Changes to a minibinder against Trypanosoma cruzi alpha-tubulin N-acetyltransferase 1

The starting design was a 64-residue minibinder that laid two helices against the N-acetyltransferase domain of Trypanosoma cruzi alpha-tubulin N-acetyltransferase 1. All structures and binding outcomes here were computed, not measured.

Target sequence: SQVALLPKLSLPDGVTVWDGTALEYERRCNNVDEHAVHLMQTINILGIRSKEAQCLNTVLTSVARLRENRQARVYLLCQDGYGVGILKMGVKKLFVTHPSYSSLVEIDPLCVLDFFVDTSFQRKGFGKTLFDAMLLNEGLNPGEVAIDRPSVKFLAFLQKYYGLVEYTPQSNNFVVFHRYF

Starting binder: MIELIEFIMELLYSIYRAVKAYMDRNGDKASKKVNKRYKDFEYDFQRALQELDDLKDEVEDEEQ

Predicted complex (target, then binder):
Amino acid sequence: SQVALLPKLSLPDGVTVWDGTALEYERRCNNVDEHAVHLMQTINILGIRSKEAQCLNTVLTSVARLRENRQARVYLLCQDGYGVGILKMGVKKLFVTHPSYSSLVEIDPLCVLDFFVDTSFQRKGFGKTLFDAMLLNEGLNPGEVAIDRPSVKFLAFLQKYYGLVEYTPQSNNFVVFHRYF
Amino acid sequence: MIELIEFIMELLYSIYRAVKAYMDRNGDKASKKVNKRYKDFEYDFQRALQELDDLKDEVEDEEQ
């Protein structure tokens, strides 16, 4: 399993949230037994695995990218001392077709920018655990996020667990469900 | 630089709204060819605005 290649973390089971500021604080102020080093390695490795799983040309989630974009944050799911999934969120300005007016409108939604659960842990509810934790922390209903170029699999997940189905196709490759409006 | 990009995006969006309003008022008198050209314009415009926002994000990252 890919889990055996990650360092062991000093984090409880469940979801924690990390941005560039929090990671820097952890490195400077809370790196007992290389905790912060292992945390950053975990984020980077899971980002690479997400890139590979999606067949992308570039890594979407890394410590470096979180340092570069202060409005972005990653939710990290841990199980038995290992990171098993990531969900990257960030606010983006979008111009999207409104479902009722048939015109472009400007919105500033929180967007799903990367979402990956380790292959060995898929179909065990960890994706839902991770997404639910994000919604709770952000104070959002499921339809209140936008999705950057979701896969068919991710759209099926959203339909299954949150009933999100209807959206207007957009030329910018984001999905904004009708329920957002 | 970021403020300039944001201003350009808002200006372009204002232009879009004006063209949209004109087409809404006059679209029943326009040929199918004109209406298709407007739809192509709208598609390209949405992509252009997204590309400008992506550029803004790149500029923000470099200024960090």
């Amino acid at each position: 399993s890919q889990v055996a290649l990650l360092p062991k973390l000093s984090l409880p089971d469940g979801v924690t949230v990390w941005d560039g500021t929090a990671l820097e604080y952890e490195r400077r102020c809370n790196n007992v037994d290389e905790h912060a080093v292992h945390l950053m390695q975990t984020i980077n490795i899971l980002g690479i695995r997400s890139k590979e799983a999606q067949c992308l040309n570039t890594v979407l989630t890394s410590v470096a990218r979180l340092r570069e974009n202060r409005q972005a944050r990653v939710y990290l799911l841990c199980q038995d001392g290992y990171g098993v999934g990531i969900l990257k969120m960030g606010v983006k300005k979008l111009f999207v077709t409104h479902p009722s007016y048939s015109s472009l409108v400007e919105i500033d939604p929180l967007c799903v920018l990367d979402f990956f659960v380790d292959t060995s842990f898929q179909r065990k509810g960890f994706g839902k655990t991770l997404f639910d934790a994000m919604l709770l922390n952000e104070g959002l209903n499921p339809g209140e996020v936008a999705i950057d170029r979701p896969s068919v699999k991710f759209l099926a997940f959203l339909q299954k667990y949150y009933g999100l189905v209807e959206y207007t196709p957009q030329s910018n490759n984001f999905v904004v469900f009708h329920r957002y409006f | 630089m970021i403020e300039l990009i944001e201003f350009i995006m808002e200006l372009l969006y204002s232009i879009y709204r004006a063209v949209k309003a004109y087409m809404d008022r006059n679209g029943d008198k326009a040929s199918k060819k004109v209406n298709k050209r407007y739809k192509d314009f709208e598609y390209d415009f949405q992509r252009a605005l997204q590309e400008l926002d992506d550029l803004k994000d790149e500029v923000e990252d470099e200024e960090q």

On the binder's first helix, Met9, Tyr13, Tyr16 and Lys20 faced the target's strand residue Phe95 and its Ser102 to Leu104 loop. On the second, Tyr43, Gln46, Arg47 and Gln50 met the target loop around Ser171, while Asp53, Asp54 and Asp57 formed salt bridges with target Lys92. Each variant was made from the best design so far, the template, and compared with it.

Changing binder glutamate 10 to aspartate left the predicted hold on the target neither tighter nor looser. Neither acid made a lasting target contact from this first-helix position, and Glu10 stayed.

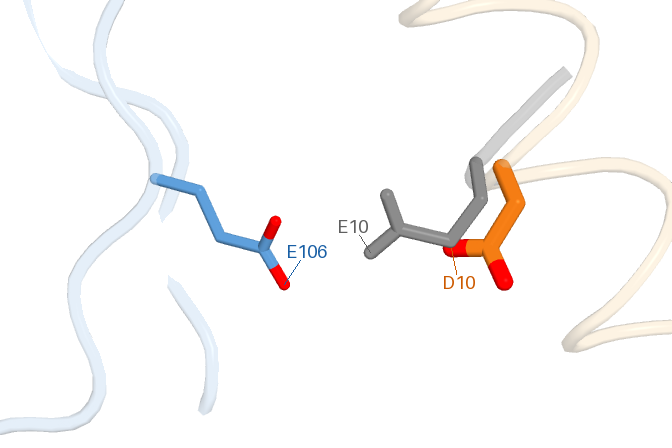
Glutamate 10 to aspartate near target Glu106, with the old side chain gray, the new one orange and target residues blue. The close-ups each come from a single predicted structure, whose polar contacts are dashed; some don't hold up in repeat predictions, and the text doesn't count them.

Modelling placed binder aspartate 57 to asparagine level with the template. The amide removed a charge that had paired with target Lys92, but the variant's placement was too uncertain to show new contacts. It was not adopted.

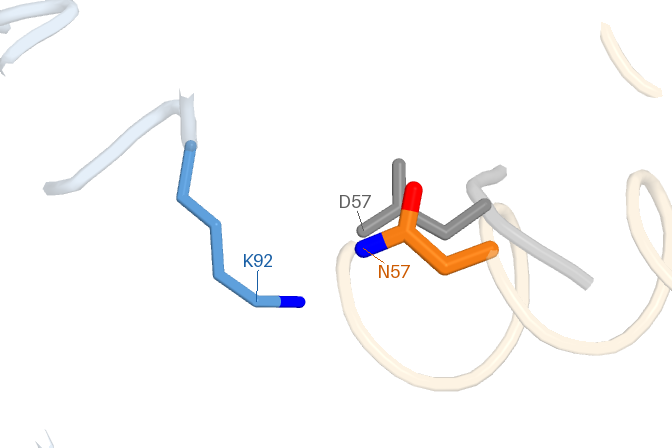
Aspartate 57 to asparagine, with target Lys92.

With binder tyrosine 13 changed to phenylalanine, predicted affinity stayed about where it was. The ring still lay on target Phe95 and traded a hydrogen bond to the Leu104 backbone for packing against Leu104 and Val105, perhaps an even exchange. The template stood.

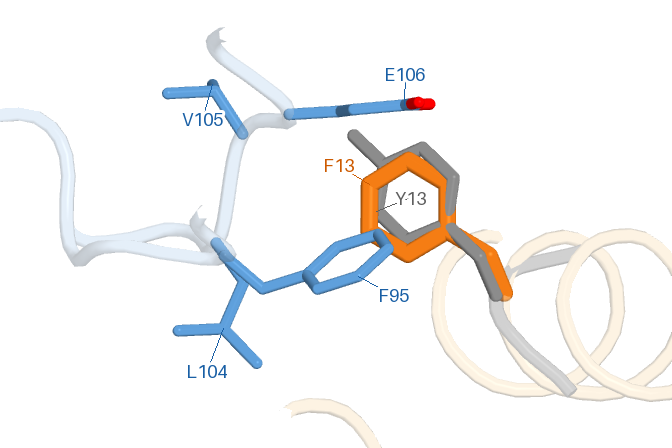
Tyrosine 13 to phenylalanine, with target Phe95, Leu104, Val105 and Glu106.

Changing binder lysine 20 to tyrosine and glutamine 50 to methionine was predicted to impair binding. The original residues had hydrogen bonded to the target's Ser102 backbone and to Asn172, respectively. No reliable arrangement emerged for the variant, and the pair was dropped without either change being singled out.

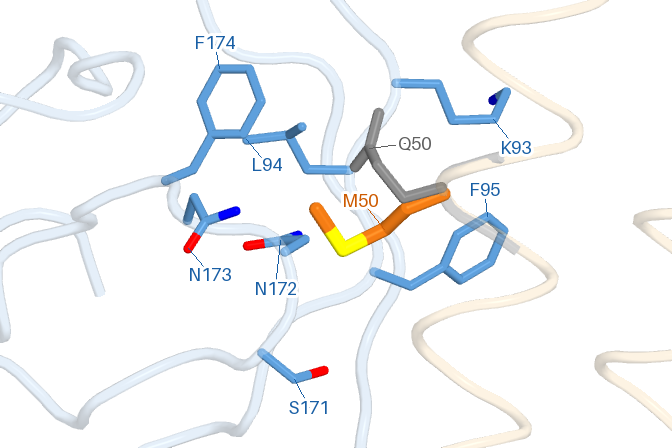
Glutamine 50 to methionine, overlaid on the earlier pose, with target residues including Phe95 and Asn172.

Changing binder tyrosine 13 to arginine made the predicted hold far tighter. Arg13 still rested against target Phe95, as its long chain and flat cationic tip allow, but lacked tyrosine's bond to the Leu104 backbone. The binder shifted: its Tyr16 reached target Phe95, and its Arg17 formed a salt bridge with target Glu106, though near the like charge of Lys93. Binder Gln46, Gln50 and Asp57 lost their respective bonds to the target's Ser171 backbone, Asn172 and Lys92. Since phenylalanine had also removed the hydroxyl without benefit, the gain plausibly came from the new seating. This variant became the template.

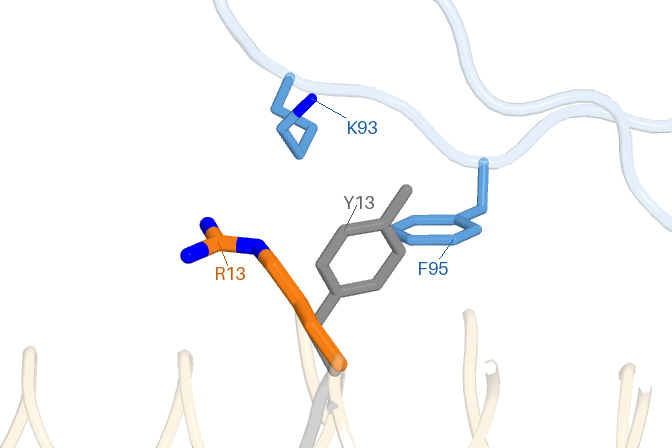
Tyrosine 13 to arginine, with the old binder overlaid on the new pose beside target Lys93 and Phe95.

Binder tyrosine 16 to isoleucine ranked below the template in the predictions and was discarded. Isoleucine kept contact with target Phe95 and Leu104 but could not hydrogen bond to the Leu104 backbone. Despite new packing by binder Arg13 and Lys20, target Ser103 lost its contacts with binder Lys20 and Tyr38. Hydrophobic contact alone seemed insufficient here.

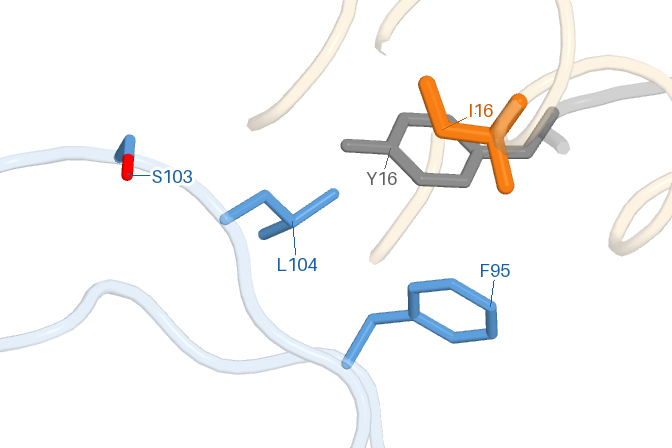
Tyrosine 16 to isoleucine, with target Phe95, Ser103 and Leu104.

With binder lysine 20 changed to arginine, computed affinity was essentially unchanged. Arginine remained against target Ser103 and added a hydrogen bond to the Leu104 backbone and a salt bridge with Glu106. The contacts did not explain the lack of gain, and Lys20 stayed.

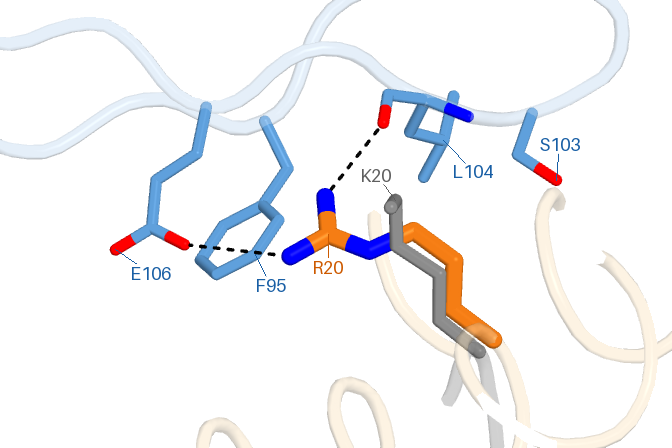
Lysine 20 to arginine, with target Phe95, Ser103, Leu104 and Glu106.

Binder phenylalanine 45 to methionine was predicted to impair binding severely. In the template, this second-helix ring touched both target Phe95 and Leu104. Methionine reached only Phe95, and binder Lys20 and Tyr38 lost target Ser103, although some contacts formed elsewhere. A broad, rigid ring apparently spanned this hydrophobic patch better than a flexible chain, and Phe45 was kept.

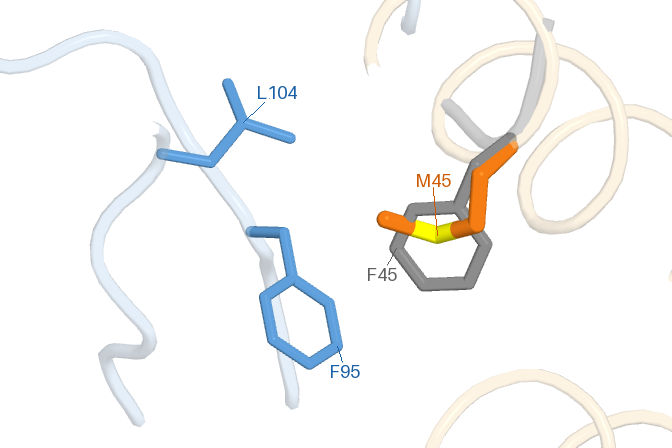
Phenylalanine 45 to methionine, with target Phe95 and Leu104.

Changing binder phenylalanine 45 to asparagine and aspartate 57 to threonine made the modelled hold far looser. This removed both the ring and a charge that, since the shift, had paired with target Arg65. The variant could not be placed with confidence and was dropped. Ring loss was a likely cause given the methionine result, but the changes were not separated.

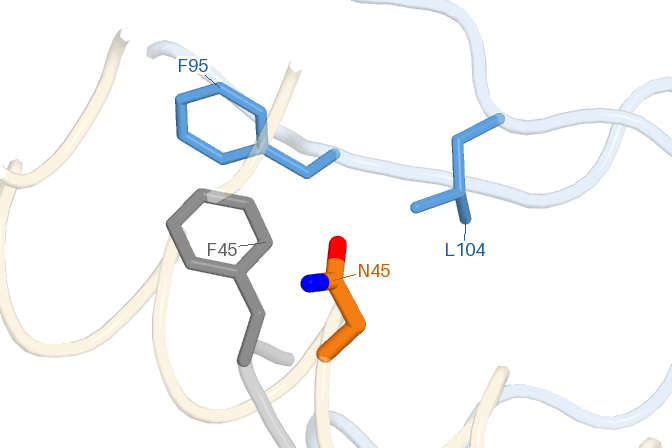
Phenylalanine 45 to asparagine, with target Phe95 and Leu104.

The calculation put binder arginine 47 to methionine level with the template. Methionine still lay against target Ser171 without bonding to its backbone, while binder Asp61 gained a salt bridge with target Arg65. The lost bond seemed dispensable or compensated. Arg47 remained.

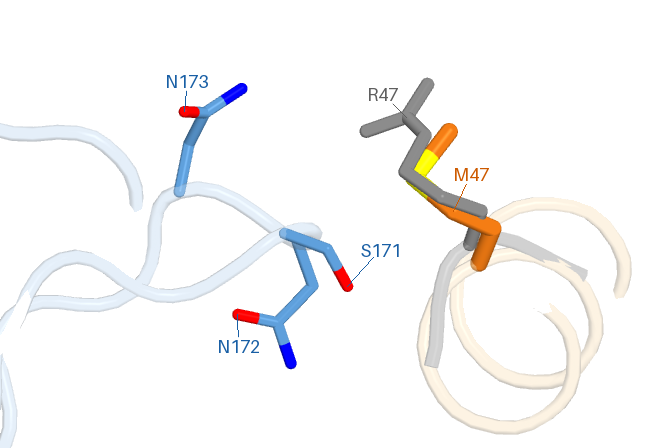
Arginine 47 to methionine, with target Ser171, Asn172 and Asn173.

With binder glutamine 50 changed to arginine and aspartate 57 to asparagine, predicted affinity rose. Gln50 had simply leaned on target Asn172. Arg50 also bonded to that residue's backbone and reached target Asp148 for a salt bridge, despite lying against the positive Arg149. Asn57 replaced the salt bridge to target Arg65 with a hydrogen bond and packing, keeping its backbone bond. This variant alone could not apportion the gain, and both changes entered the template.

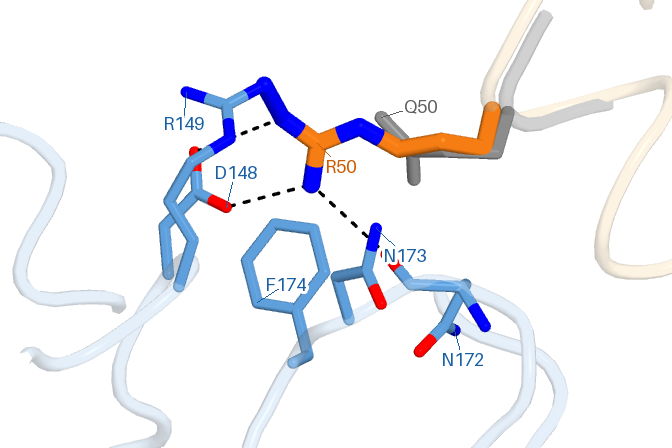
Glutamine 50 to arginine, with target Asp148, Arg149 and Asn172 to Phe174.

Binder glutamate 60 to leucine made no appreciable difference to predicted binding. Glutamate had paired with target Arg65 while sitting near the negative Glu68, whereas leucine only grazed both. Losing an attraction and a repulsion together may have cancelled out. Glu60 stayed.

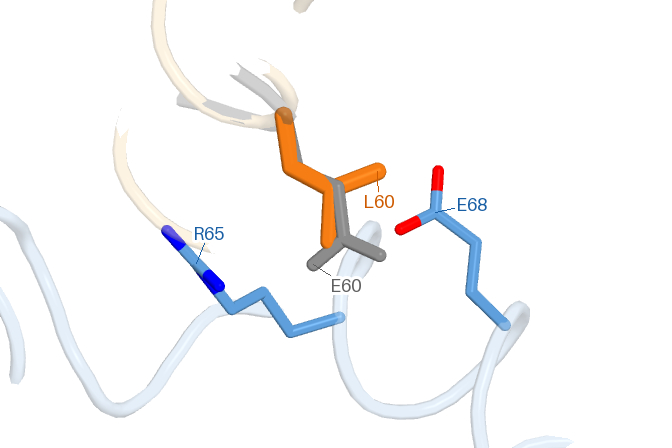
Glutamate 60 to leucine, with target Arg65 and Glu68.

Changing binder tyrosine 43 to valine tightened the predicted hold. Tyr43 had lain against target Ser171 and bonded to it through its own backbone, while valine hardly reached it. Binder Gln46 went from hydrogen bonding with that serine to packing against it, and binder Asp54 lost a salt bridge with target Arg149. These contacts did not explain the improvement. Val43 was carried forward.

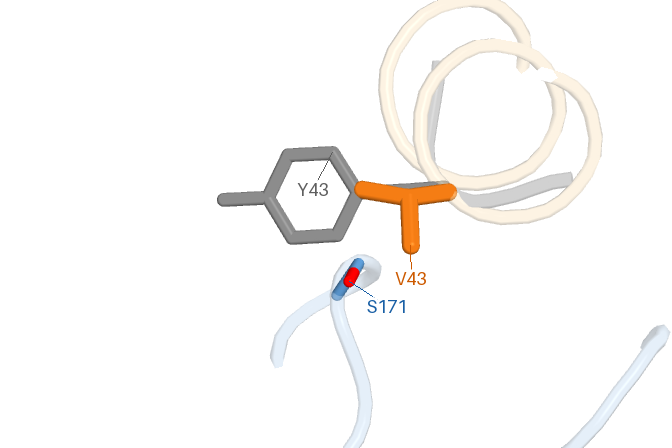
Tyrosine 43 to valine, with target Ser171.

Modelling placed binder glutamine 46 to tryptophan far below the template. Gln46 had hydrogen bonded to the target's Phe95 backbone and Gln170 while fitting against Leu104 and Ser171. The bulky indole probably could not fit this site or reproduce those bonds, though no dependable structure confirmed that. Gln46 was retained.

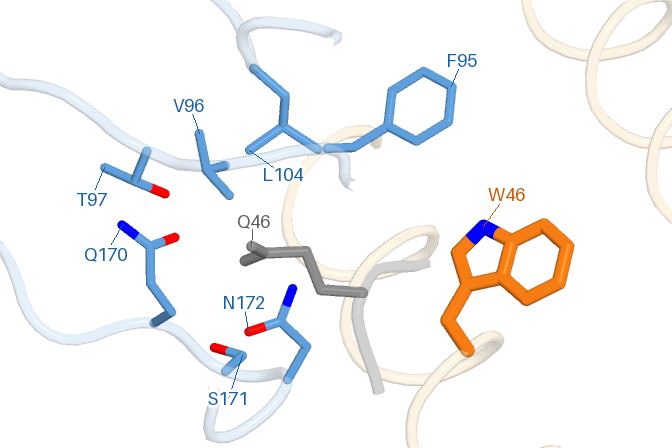
Glutamine 46 to tryptophan, overlaid on the earlier pose, with target residues including Phe95, Leu104, Gln170 and Ser171.

With binder glutamine 46 changed to alanine and glutamate 60 to lysine, predicted affinity fell. Alanine lost the amide's hydrogen bonds and only brushed the target, while position 60 switched its salt bridge from target Arg65 to Glu68. Contacts with target Ser103 and Ala64 also disappeared. The missing amide was a plausible but unisolated cause, and neither change was kept.

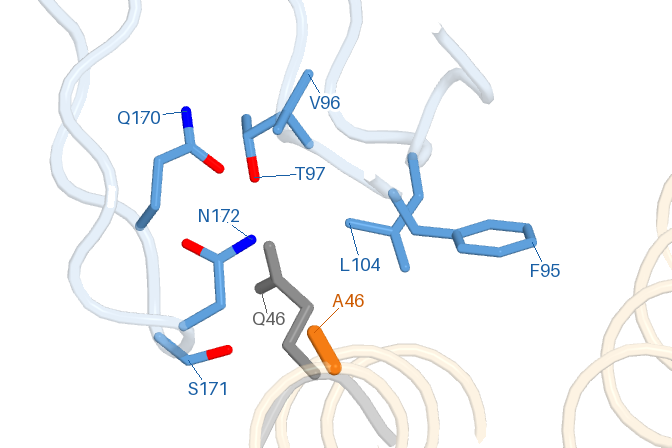
Glutamine 46 to alanine, with target residues including Phe95, Gln170, Ser171 and Asn172.

Changing binder tyrosine 16 to histidine and asparagine 57 to glutamine was predicted to weaken binding greatly. Like isoleucine, histidine touched target Phe95 and Leu104 without the backbone hydrogen bond, and contacts with Ser103 were lost. Gln57 lay against target Arg65 but no longer bonded to it, and binder Glu60 lost its salt bridge there. Either change could have contributed, and both were discarded.

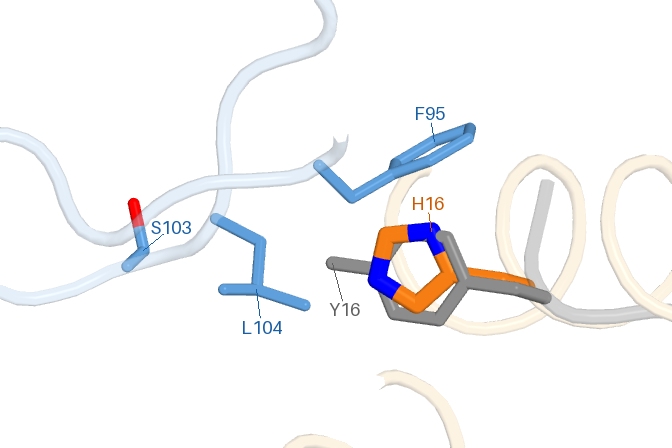
Tyrosine 16 to histidine, with target Phe95, Ser103 and Leu104.

Changing binder asparagine 57 back to aspartate left the computed hold about the same, so Asn57 stayed. Aspartate kept the backbone bond to target Arg65 and restored the salt bridge. This indifference suggested that Arg50 had supplied the gain when the two positions changed together.

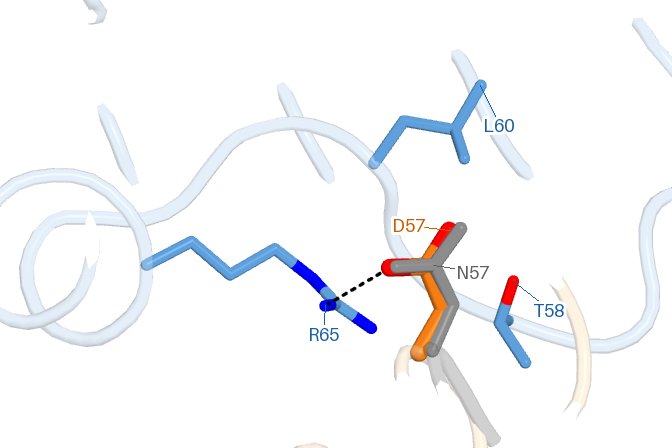
Asparagine 57 to aspartate, with target Thr58, Leu60 and Arg65.

The best design carried tyrosine 13 to arginine, tyrosine 43 to valine, glutamine 50 to arginine and aspartate 57 to asparagine. It was predicted to bind far better than the start, with a confidently modelled interface.

Final binder: MIELIEFIMELLRSIYRAVKAYMDRNGDKASKKVNKRYKDFEVDFQRALRELDDLKNEVEDEEQ

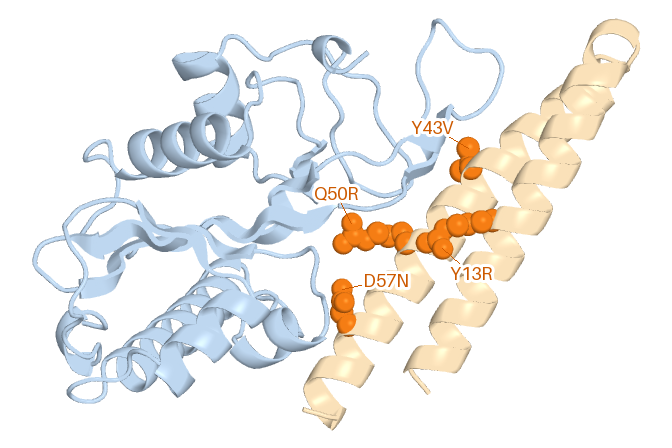
The final complex, with the target pale blue, the binder pale orange and side chains that differ from the start as orange spheres.

The predictions favored a binder that covered target Phe95 and Leu104 with aromatic rings and hydrogen bonded to their backbones. On the binder, that meant phenylalanine at 45 to span both side chains, tyrosine at 16 to combine packing with a backbone bond, and glutamine at 46 to link the target's strand to its Gln170 loop. Around this core they favored arginine at 13 against target Phe95, probably arginine at 50 reaching target Asp148, and valine over tyrosine at 43.

Binder positions 10, 47 and 60 tolerated the single changes tried, 20 accepted lysine or arginine, and 57 accepted aspartate or asparagine. Extra salt bridges did not reliably improve predicted binding. The changes to avoid were removing the ring at 45, giving up the tyrosine at 16, and putting a bulky residue, or possibly a very small one, at 46.